Scientist: The surface this nanobody covers is a helix and the neighbouring strand of UPF0102 protein SAMN04488035_0872, from Actinomycetes. Numbering runs sequentially along each chain, without an antibody scheme.

The target is: MRAKDAVGQYGERTAARFLEDCGYALVARNWRGTGGELDIVALDGDEVVVVEVKTRTSTAFGHPAQAVTPRKLARLRRLAGEWLTTYEPYVASVRIDVVAVTAQRQGRAVVEHLVGVC

The starting nanobody is: EVQVVESGGGLVQPGGSLRLSCAASGFTNPFSRLGLGWYRQAPGNQHERVAIITADGGISYPDSVKGRFTISRDNAKNTGYLQMNSLKSEDTAVYYCATLERISPGIFAYYWGQGTQVTVSS

Co-folded model of the target and the binder:
Amino acid sequence: MRAKDAVGQYGERTAARFLEDCGYALVARNWRGTGGELDIVALDGDEVVVVEVKTRTSTAFGHPAQAVTPRKLARLRRLAGEWLTTYEPYVASVRIDVVAVTAQRQGRAVVEHLVGVC
Amino acid sequence: EVQVVESGGGLVQPGGSLRLSCAASGFTNPFSRLGLGWYRQAPGNQHERVAIITADGGISYPDSVKGRFTISRDNAKNTGYLQMNSLKSEDTAVYYCATLERISPGIFAYYWGQGTQVTVSS
Repeated sequence: MRAKDAVGQYGERTAARFLEDCGYALVARNWRGTGGELDIVALDGDEVVVVEVKTRTSTAFGHPAQAVTPRKLARLRRLAGEWLTTYEPYVASVRIDVVAVTAQRQGRAVVEHLVGVC
Repeated sequence: EVQVVESGGGLVQPGGSLRLSCAASGFTNPFSRLGLGWYRQAPGNQHERVAIITADGGISYPDSVKGRFTISRDNAKNTGYLQMNSLKSEDTAVYYCATLERISPGIFAYYWGQGTQVTVSS
């Protein structure tokens, strides 16, 4: 396993734990759609939430999470629509969140949660 | 300066019980307001959540341990616990206590210790 794959897996595990700790119900991880992948699909009560996970090893505590580019956001919206059509066809919309995980030294991570980045 | 230390692991026969402890210190918020969770990793496996207490006090277990494991805490001692009953060989793993502290709106810090080994030998 290469180091970059391990960092990505660490970030996704940390984000999943964070969302569960916040009371979200996780319904999918690494869901493969047409031409792309959704990192996490969760329920926040009745609301379907697609969560993009960003992971880095920087030590910059409190650094703002980097915004999702317009191109990436459009791709996420398309994949989220595909997920809804497949599994929740009666739901009209989905929220897109970002969870940025900064891996620090052993035993520590900082998590920033950007709700509803649209 | 935040510290999380797991203890209470050991060797136990199938059907036996263990209680794990999670001593936590150095947090700004009261221990009662922290998210608390227990996770495990067996060799070659991914980390698995085995118990959580969410920030609002909700408790959750996966089906693999439900009815056998109980998470609790003693806020006066800043200590979390995992009571493990009816242990099976598949429960063999390193167990980690993880805490979640809200630093500011939208920013959280996770801390976990080095883990404690639980071995269930047939």

How do they meet?

Colleague: Every structure and binding outcome here is computed rather than measured. The binder's CDR3 loop pairs backbone to backbone with the target strand at A109, V111 and H113, and lays side chains against F18 on the target helix. CDR2 and framework residues cover more of that helix, including R17, E20 and D21.

Scientist: Take G106L/Y110V, in CDR3. G106 makes the backbone bond to target H113, while Y110 rests against target T14, R17 and F18 and hydrogen-bonds to D21. Might this candidate be expected to bind more poorly?

Colleague: Yes, far poorer binding is expected, with no reliable pose. Valine probably cannot replace tyrosine's reach and hydroxyl, though either swap could contribute. The start remains our reference, the best design so far.

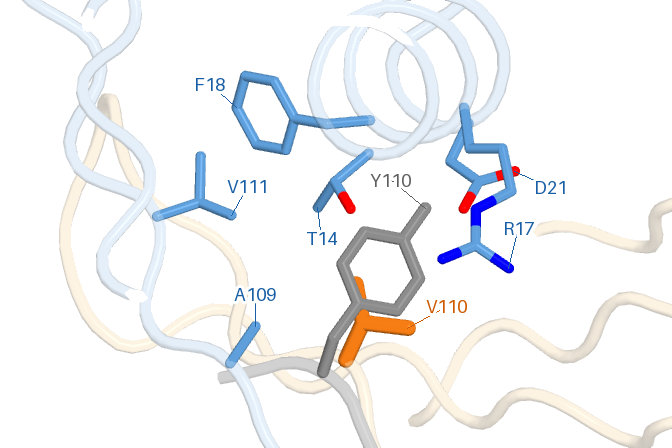
Y110V overlaid on the starting pose, with the old side chain gray, the new one orange, and target residues including F18 and D21 blue. Dashes in these pictures mark polar contacts in a single prediction; the discussion ignores those that don't recur across predictions.

Scientist: In CDR3, I107 leans on target E112, and binder A109 grazes the target's own A109. Is the binder improved by I107S/A109Y?

Colleague: It appears not; predicted binding worsens sharply, and no clear pose emerges. Serine may offer too little packing, or tyrosine may crowd the paired strands.

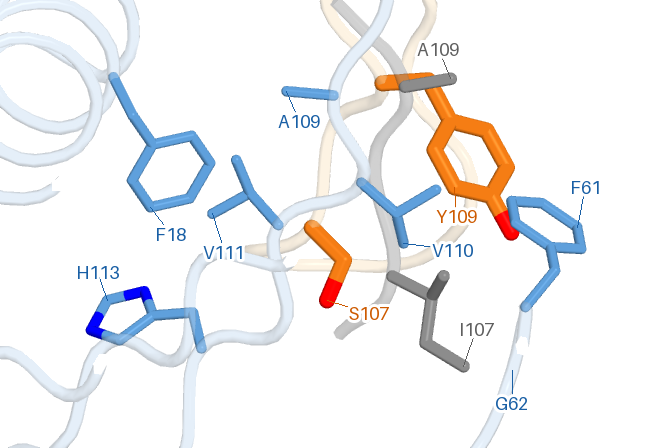
I107S/A109Y overlaid near target F61, V110 and V111.

Scientist: A55 in CDR2 brushes target D21. F108 in CDR3 sits against target F18 and bonds to the V111 backbone. Would A55L/F108Y strengthen the grip?

Colleague: Yes, it strengthens modelled binding, and this becomes the reference. Y108 keeps both contacts, L55 skims target D21 and C22, and binder Y110 gains packing against target A109. The fit may be snugger, but neither swap can take the credit alone.

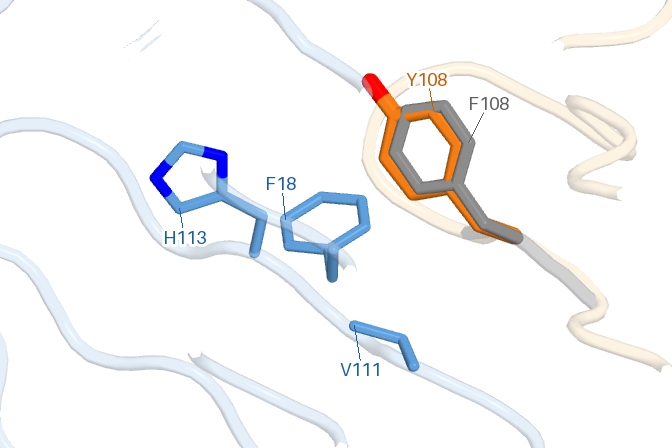
F108Y beside target F18, V111 and H113.

Scientist: L55W/G106L/I107F alters that light touch at 55, the glycine bonded to target H113 and the isoleucine against target E112. Which binds more tightly, candidate or reference?

Colleague: The reference, by a wide predicted margin. The candidate has no dependable placement. All three residues grow, so crowding is plausible.

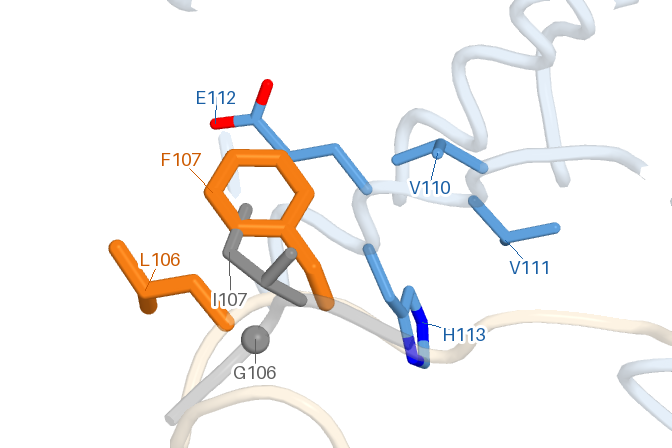
G106L/I107F overlaid near target E112 and H113.

Scientist: What's the likely effect of I107N/Y108F, changing the side chains against target E112 and F18?

Colleague: Likely a large loss in binding, with no settled pose. Phenylalanine at 108 is compatible with the starting complex, so suspicion falls on the short, polar asparagine.

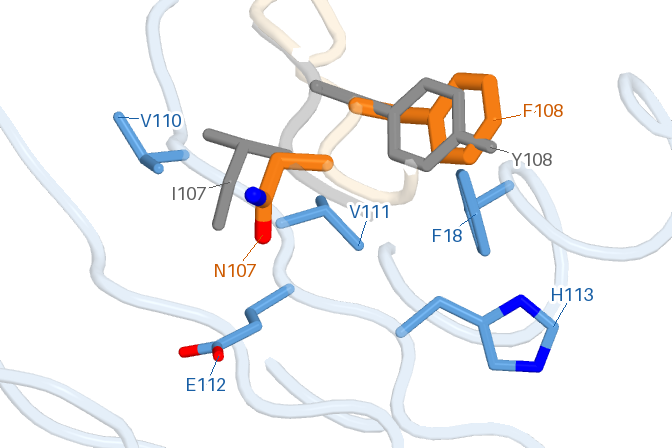
I107N/Y108F overlaid near target F18 and E112.

Scientist: G106N/I107L/A109R changes residues that meet target H113, E112 and, faintly, A109. Tell me whether it gains or loses affinity.

Colleague: It loses predicted affinity, and the pose shifts. N106 bonds to target V115, L107 meets target P64 and L114, and R109 forms a salt bridge with target E112. Meanwhile, binder Y39 moves from target R17 to D21, and binder T54 loses D21. The new contacts apparently do not repay the altered strand alignment.

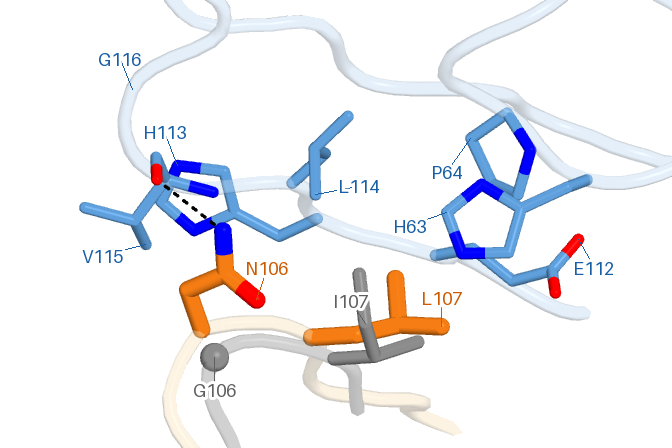
G106N/I107L near target P64, L114 and V115, with the old binder laid onto the new pose.

Scientist: G106I/I107V/Y110L changes the pair along target H113 and E112, plus the tyrosine spanning target T14 to D21. Should we expect poorer binding?

Colleague: Yes, much poorer binding is expected, and the pose is unresolved. Leucine cannot supply the side-chain hydrogen bond to target D21, and isoleucine may restrict a backbone that glycine leaves flexible.

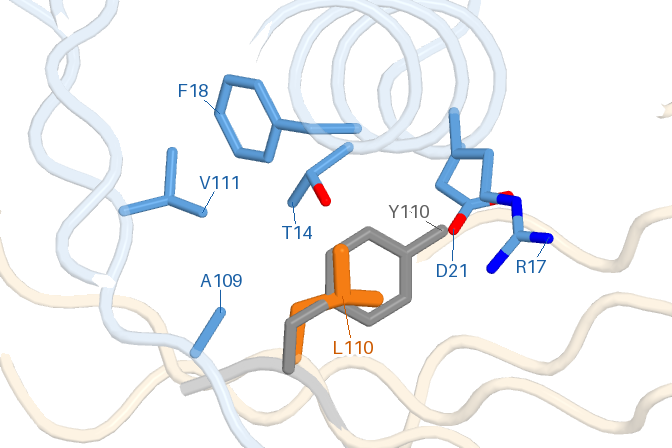
Y110L overlaid near target T14, F18 and D21.

Scientist: T54 in CDR2 rests on target D21. Is the binder improved by T54S/I107V/Y110L, which also changes the side chains against target E112 and F18?

Colleague: It appears not; computed binding falls steeply, with no trustworthy pose. Keeping G106 is not enough here, which points toward the repeated I107V/Y110L pair without separating its members.

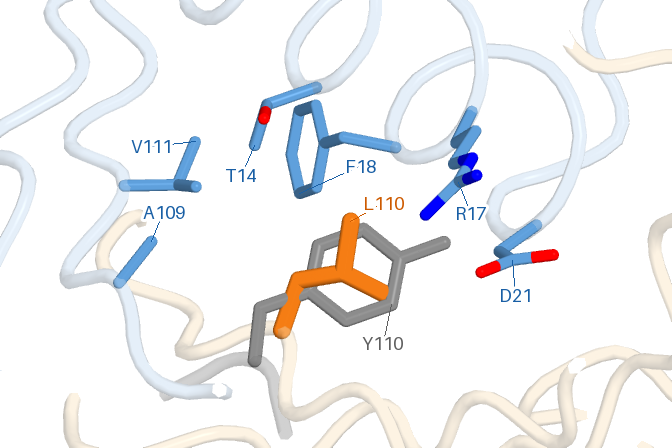
Y110L overlaid near target R17, F18 and D21.

Scientist: T54 touches target D21, S104 in CDR3 has no steady partner, and binder A109 only grazes the strand. Would T54A/S104A/A109T tighten the grip?

Colleague: No, it greatly weakens the predicted grip and leaves the placement uncertain. Those modest contacts do not explain so large a loss.

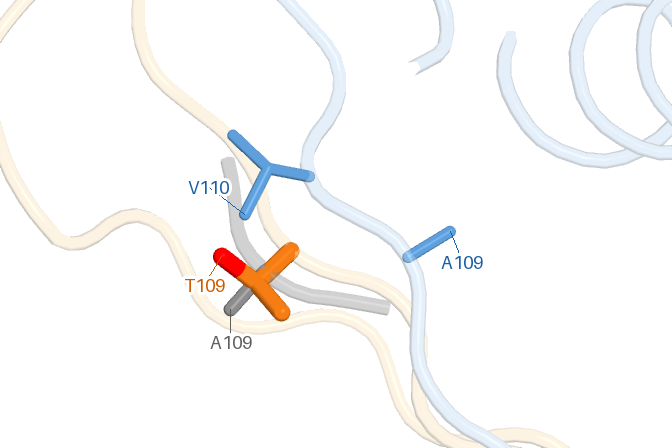
Binder A109T overlaid near target A109 and V110.

Scientist: G106K/Y108I/Y110M replaces the glycine at target H113 and both rings against target F18. Compared with the reference, which binds more tightly?

Colleague: The reference is predicted to, by far. The candidate finds no convincing pose. Isoleucine and methionine are hydrophobic, but may lack the flat shape this patch suits.

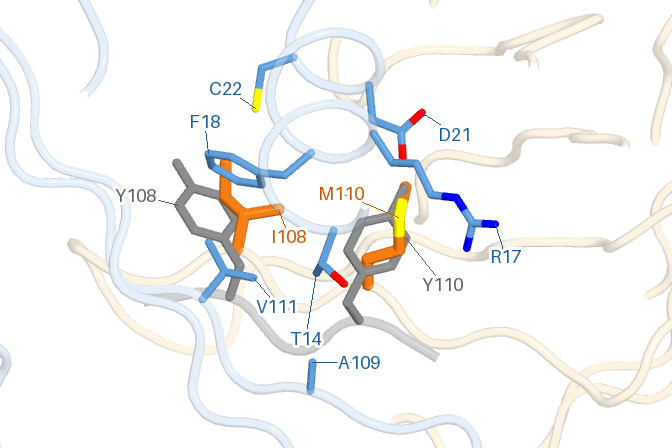
Y108I/Y110M overlaid near target F18, D21 and V111.

Scientist: L55 skims target D21 and C22, and Y108 lies against target F18. What's the likely effect of L55N/Y108W?

Colleague: Likely a heavy loss in binding, without a clear pose. Tryptophan's double ring may be too large here, although the asparagine could also be responsible.

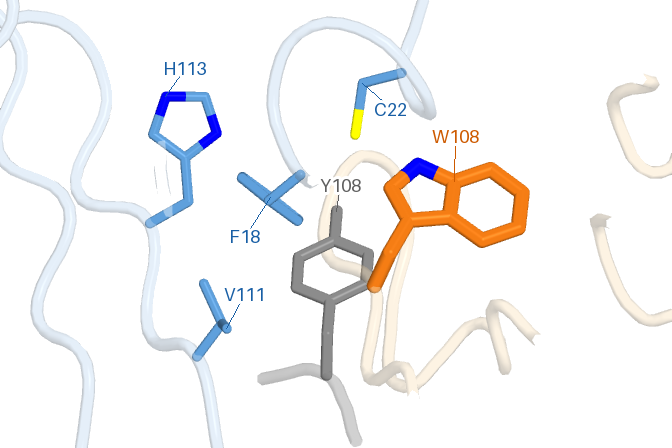
Y108W overlaid near target F18, C22 and V111.

Scientist: Y108F/Y110V/Y111K changes both tyrosines on target F18 and their CDR3 neighbour, which lies against target R108. Does it gain or lose affinity?

Colleague: It loses a great deal of predicted affinity and cannot be placed reliably. Besides removing the ring at 110, it puts a lysine near a target arginine, where like charges may repel.

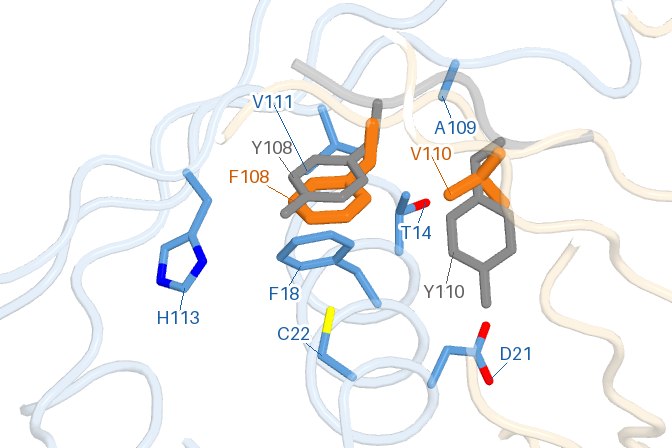
Y108F/Y110V overlaid near target T14, F18 and D21.

Scientist: I107K/A109V replaces the isoleucine on target E112 and the alanine grazing target A109. Might it bind more poorly?

Colleague: No; it is predicted to bind better, and becomes the reference. K107 lies against target F61 and V110, and V109 against target R108, although binder E1 loses its salt bridge to R108 and binder Y110 some strand packing. Lysine makes no salt bridge with target E112, so the gain may come from its long hydrocarbon stem, the valine, or both.

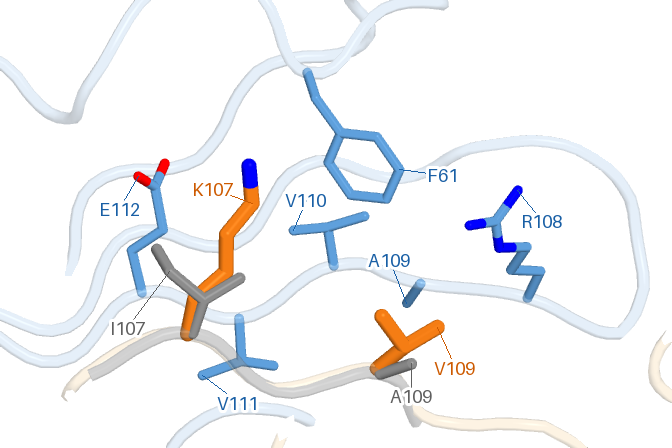
I107K/A109V beside target F61, R108 and V110.

Scientist: T28 in CDR1 has no steady contact. T54 rests on target D21, and L55 now shares a backbone hydrogen bond with that aspartate. Is the binder improved by T28I/T54Y/L55T?

Colleague: It appears not; modelled binding is far worse, with no settled pose. A rigid ring at 54 or a threonine at 55 might disturb how CDR2 meets the end of the helix.

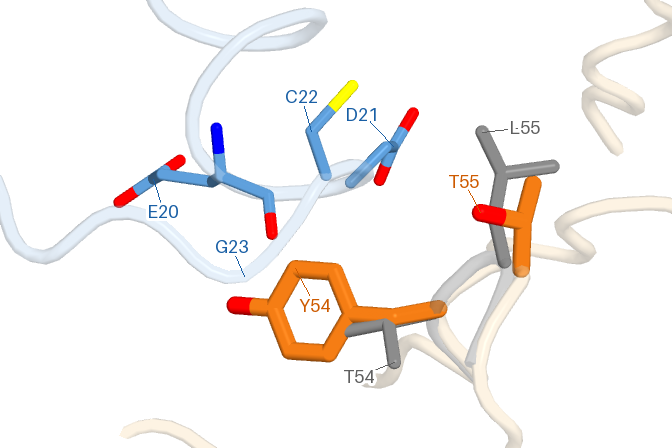
T54Y/L55T overlaid near target E20, D21 and C22.

Scientist: R33 in CDR1 has no steady partner either. Would R33A/T54K/K107I, which also changes the threonine on target D21 and the lysine on target F61 and V110, strengthen the grip?

Colleague: Yes, predicted binding strengthens, making this the reference. K54 rests on target D21, and I107 returns to target E112. Lysine may suit the acidic end of the helix, but no salt bridge appears for it, and the three contributions cannot be separated.

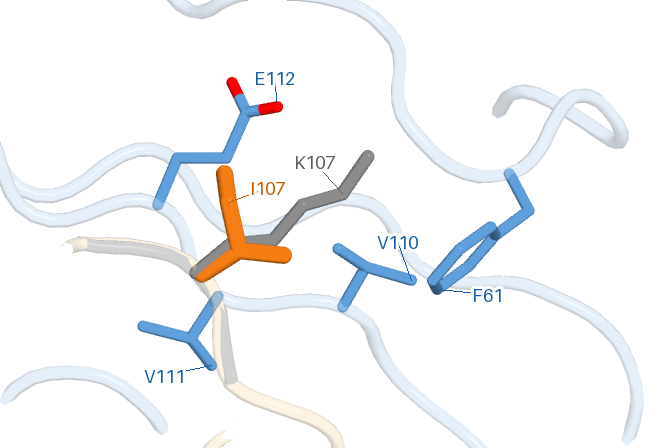
K107I beside target F61, V110 and E112.

Scientist: G35 in CDR1 makes no lasting contact, while V109 now nestles against target F61 and R108. Which binds more tightly, G35A/V109T or the reference?

Colleague: The reference, by a large computed margin. T109 only brushes target A109 and V110, and A35 grazes target D21. Binder Y39 gains a hydrogen bond to that aspartate, but binder R49 loses its salt bridge with target E20. Threonine is about valine's size, so its polarity may be the trouble, or the added methyl at 35 may nudge the helix contacts.

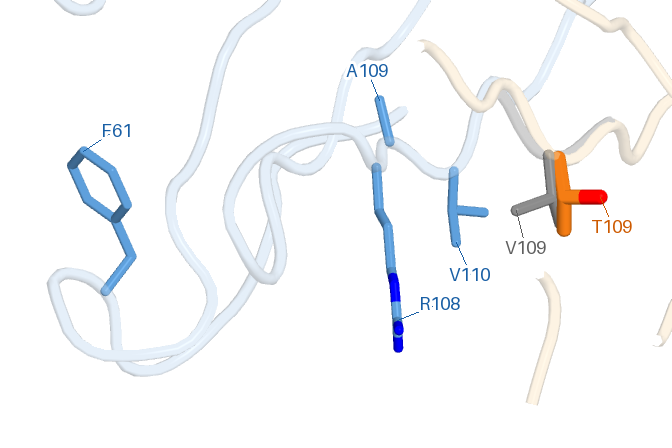
V109T beside target F61, R108 and V110.

Scientist: What's the likely effect of V109W/Y110H? The valine meets target F61 and R108, and the tyrosine meets target T14, F18 and V111 while bonding to D21.

Colleague: Likely a large loss in binding, with no dependable pose. Tryptophan may overfill the valine's space, and histidine may be too short to reproduce tyrosine's hydrogen bonds.

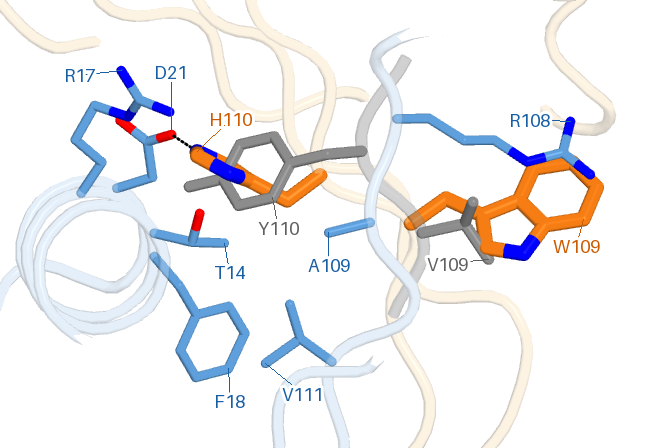
V109W/Y110H beside target F18, D21 and R108.

Scientist: Y108M/Y111Q replaces the rings against target F18 and R108. Tell me whether affinity rises or falls.

Colleague: Predicted affinity falls sharply, and the placement is unclear. Flexible chains probably substitute poorly for broad rings against phenylalanine and arginine.

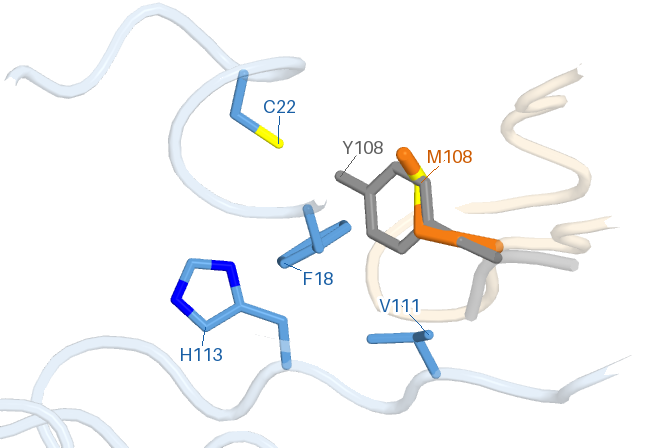
Y108M overlaid near target F18, V111 and H113.

Scientist: I107Y/Y108L/Y110V changes the residue on target E112 and both tyrosines on target F18. Might this bind more poorly?

Colleague: Yes, far poorer binding is expected, with no credible pose. A ring added at 107 seemingly cannot make up for two removed from the helix side of the strand.

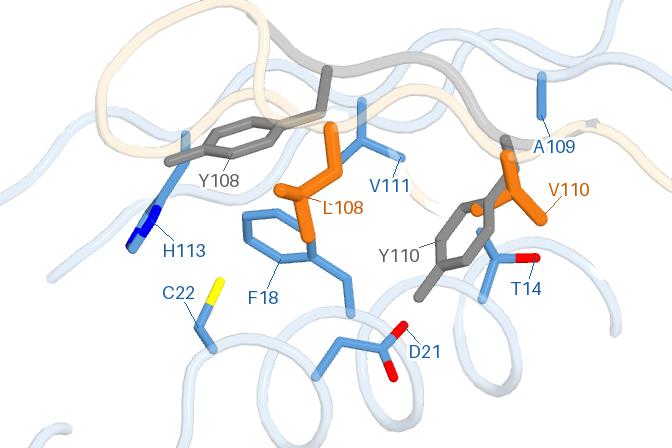
Y108L/Y110V overlaid near target F18, D21 and V111.

Scientist: Which design ranks highest overall?

Colleague: The one carrying R33A/T54K/A55L/F108Y/A109V relative to the start. It is predicted to bind far better than the start, with moderate confidence in its interface.

Its sequence is: EVQVVESGGGLVQPGGSLRLSCAASGFTNPFSALGLGWYRQAPGNQHERVAIIKLDGGISYPDSVKGRFTISRDNAKNTGYLQMNSLKSEDTAVYYCATLERISPGIYVYYWGQGTQVTVSS

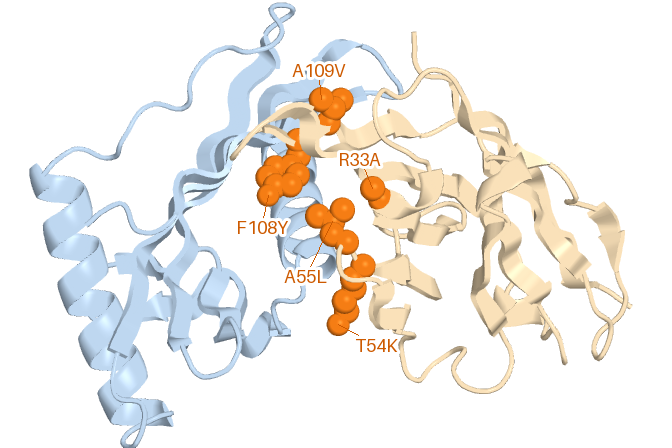
The whole final complex, with the target pale blue, the binder pale orange and side chains that differ from the start as orange spheres.

Scientist: So what does this target want from a binder?

Colleague: The predictions favor a CDR3 that pairs with the target strand and presents two aromatic rings to target F18. Keep tyrosine at binder position 110, where it also hydrogen-bonds to the helix, and tyrosine or phenylalanine at 108. Around them, the favored residues are glycine at 106, a side chain with substantial hydrocarbon at 107, such as isoleucine or lysine, and a compact, nonpolar valine at 109.

Binder Y111 and framework W112 cover target R108, with W112 also reaching target Y10. Along the helix, binder Y39 meets target R17, binder R49 pairs with target E20, and binder K54 and L55 meet target D21. Those framework contacts are untested by swaps.

The predictions disfavor losing the rings at 108, 110 or 111, replacing G106, short polar residues at 107, and threonine or bulky residues at 109. Every candidate combines swaps, so these preferences are inferences, and the most consistently supported is to keep Y110.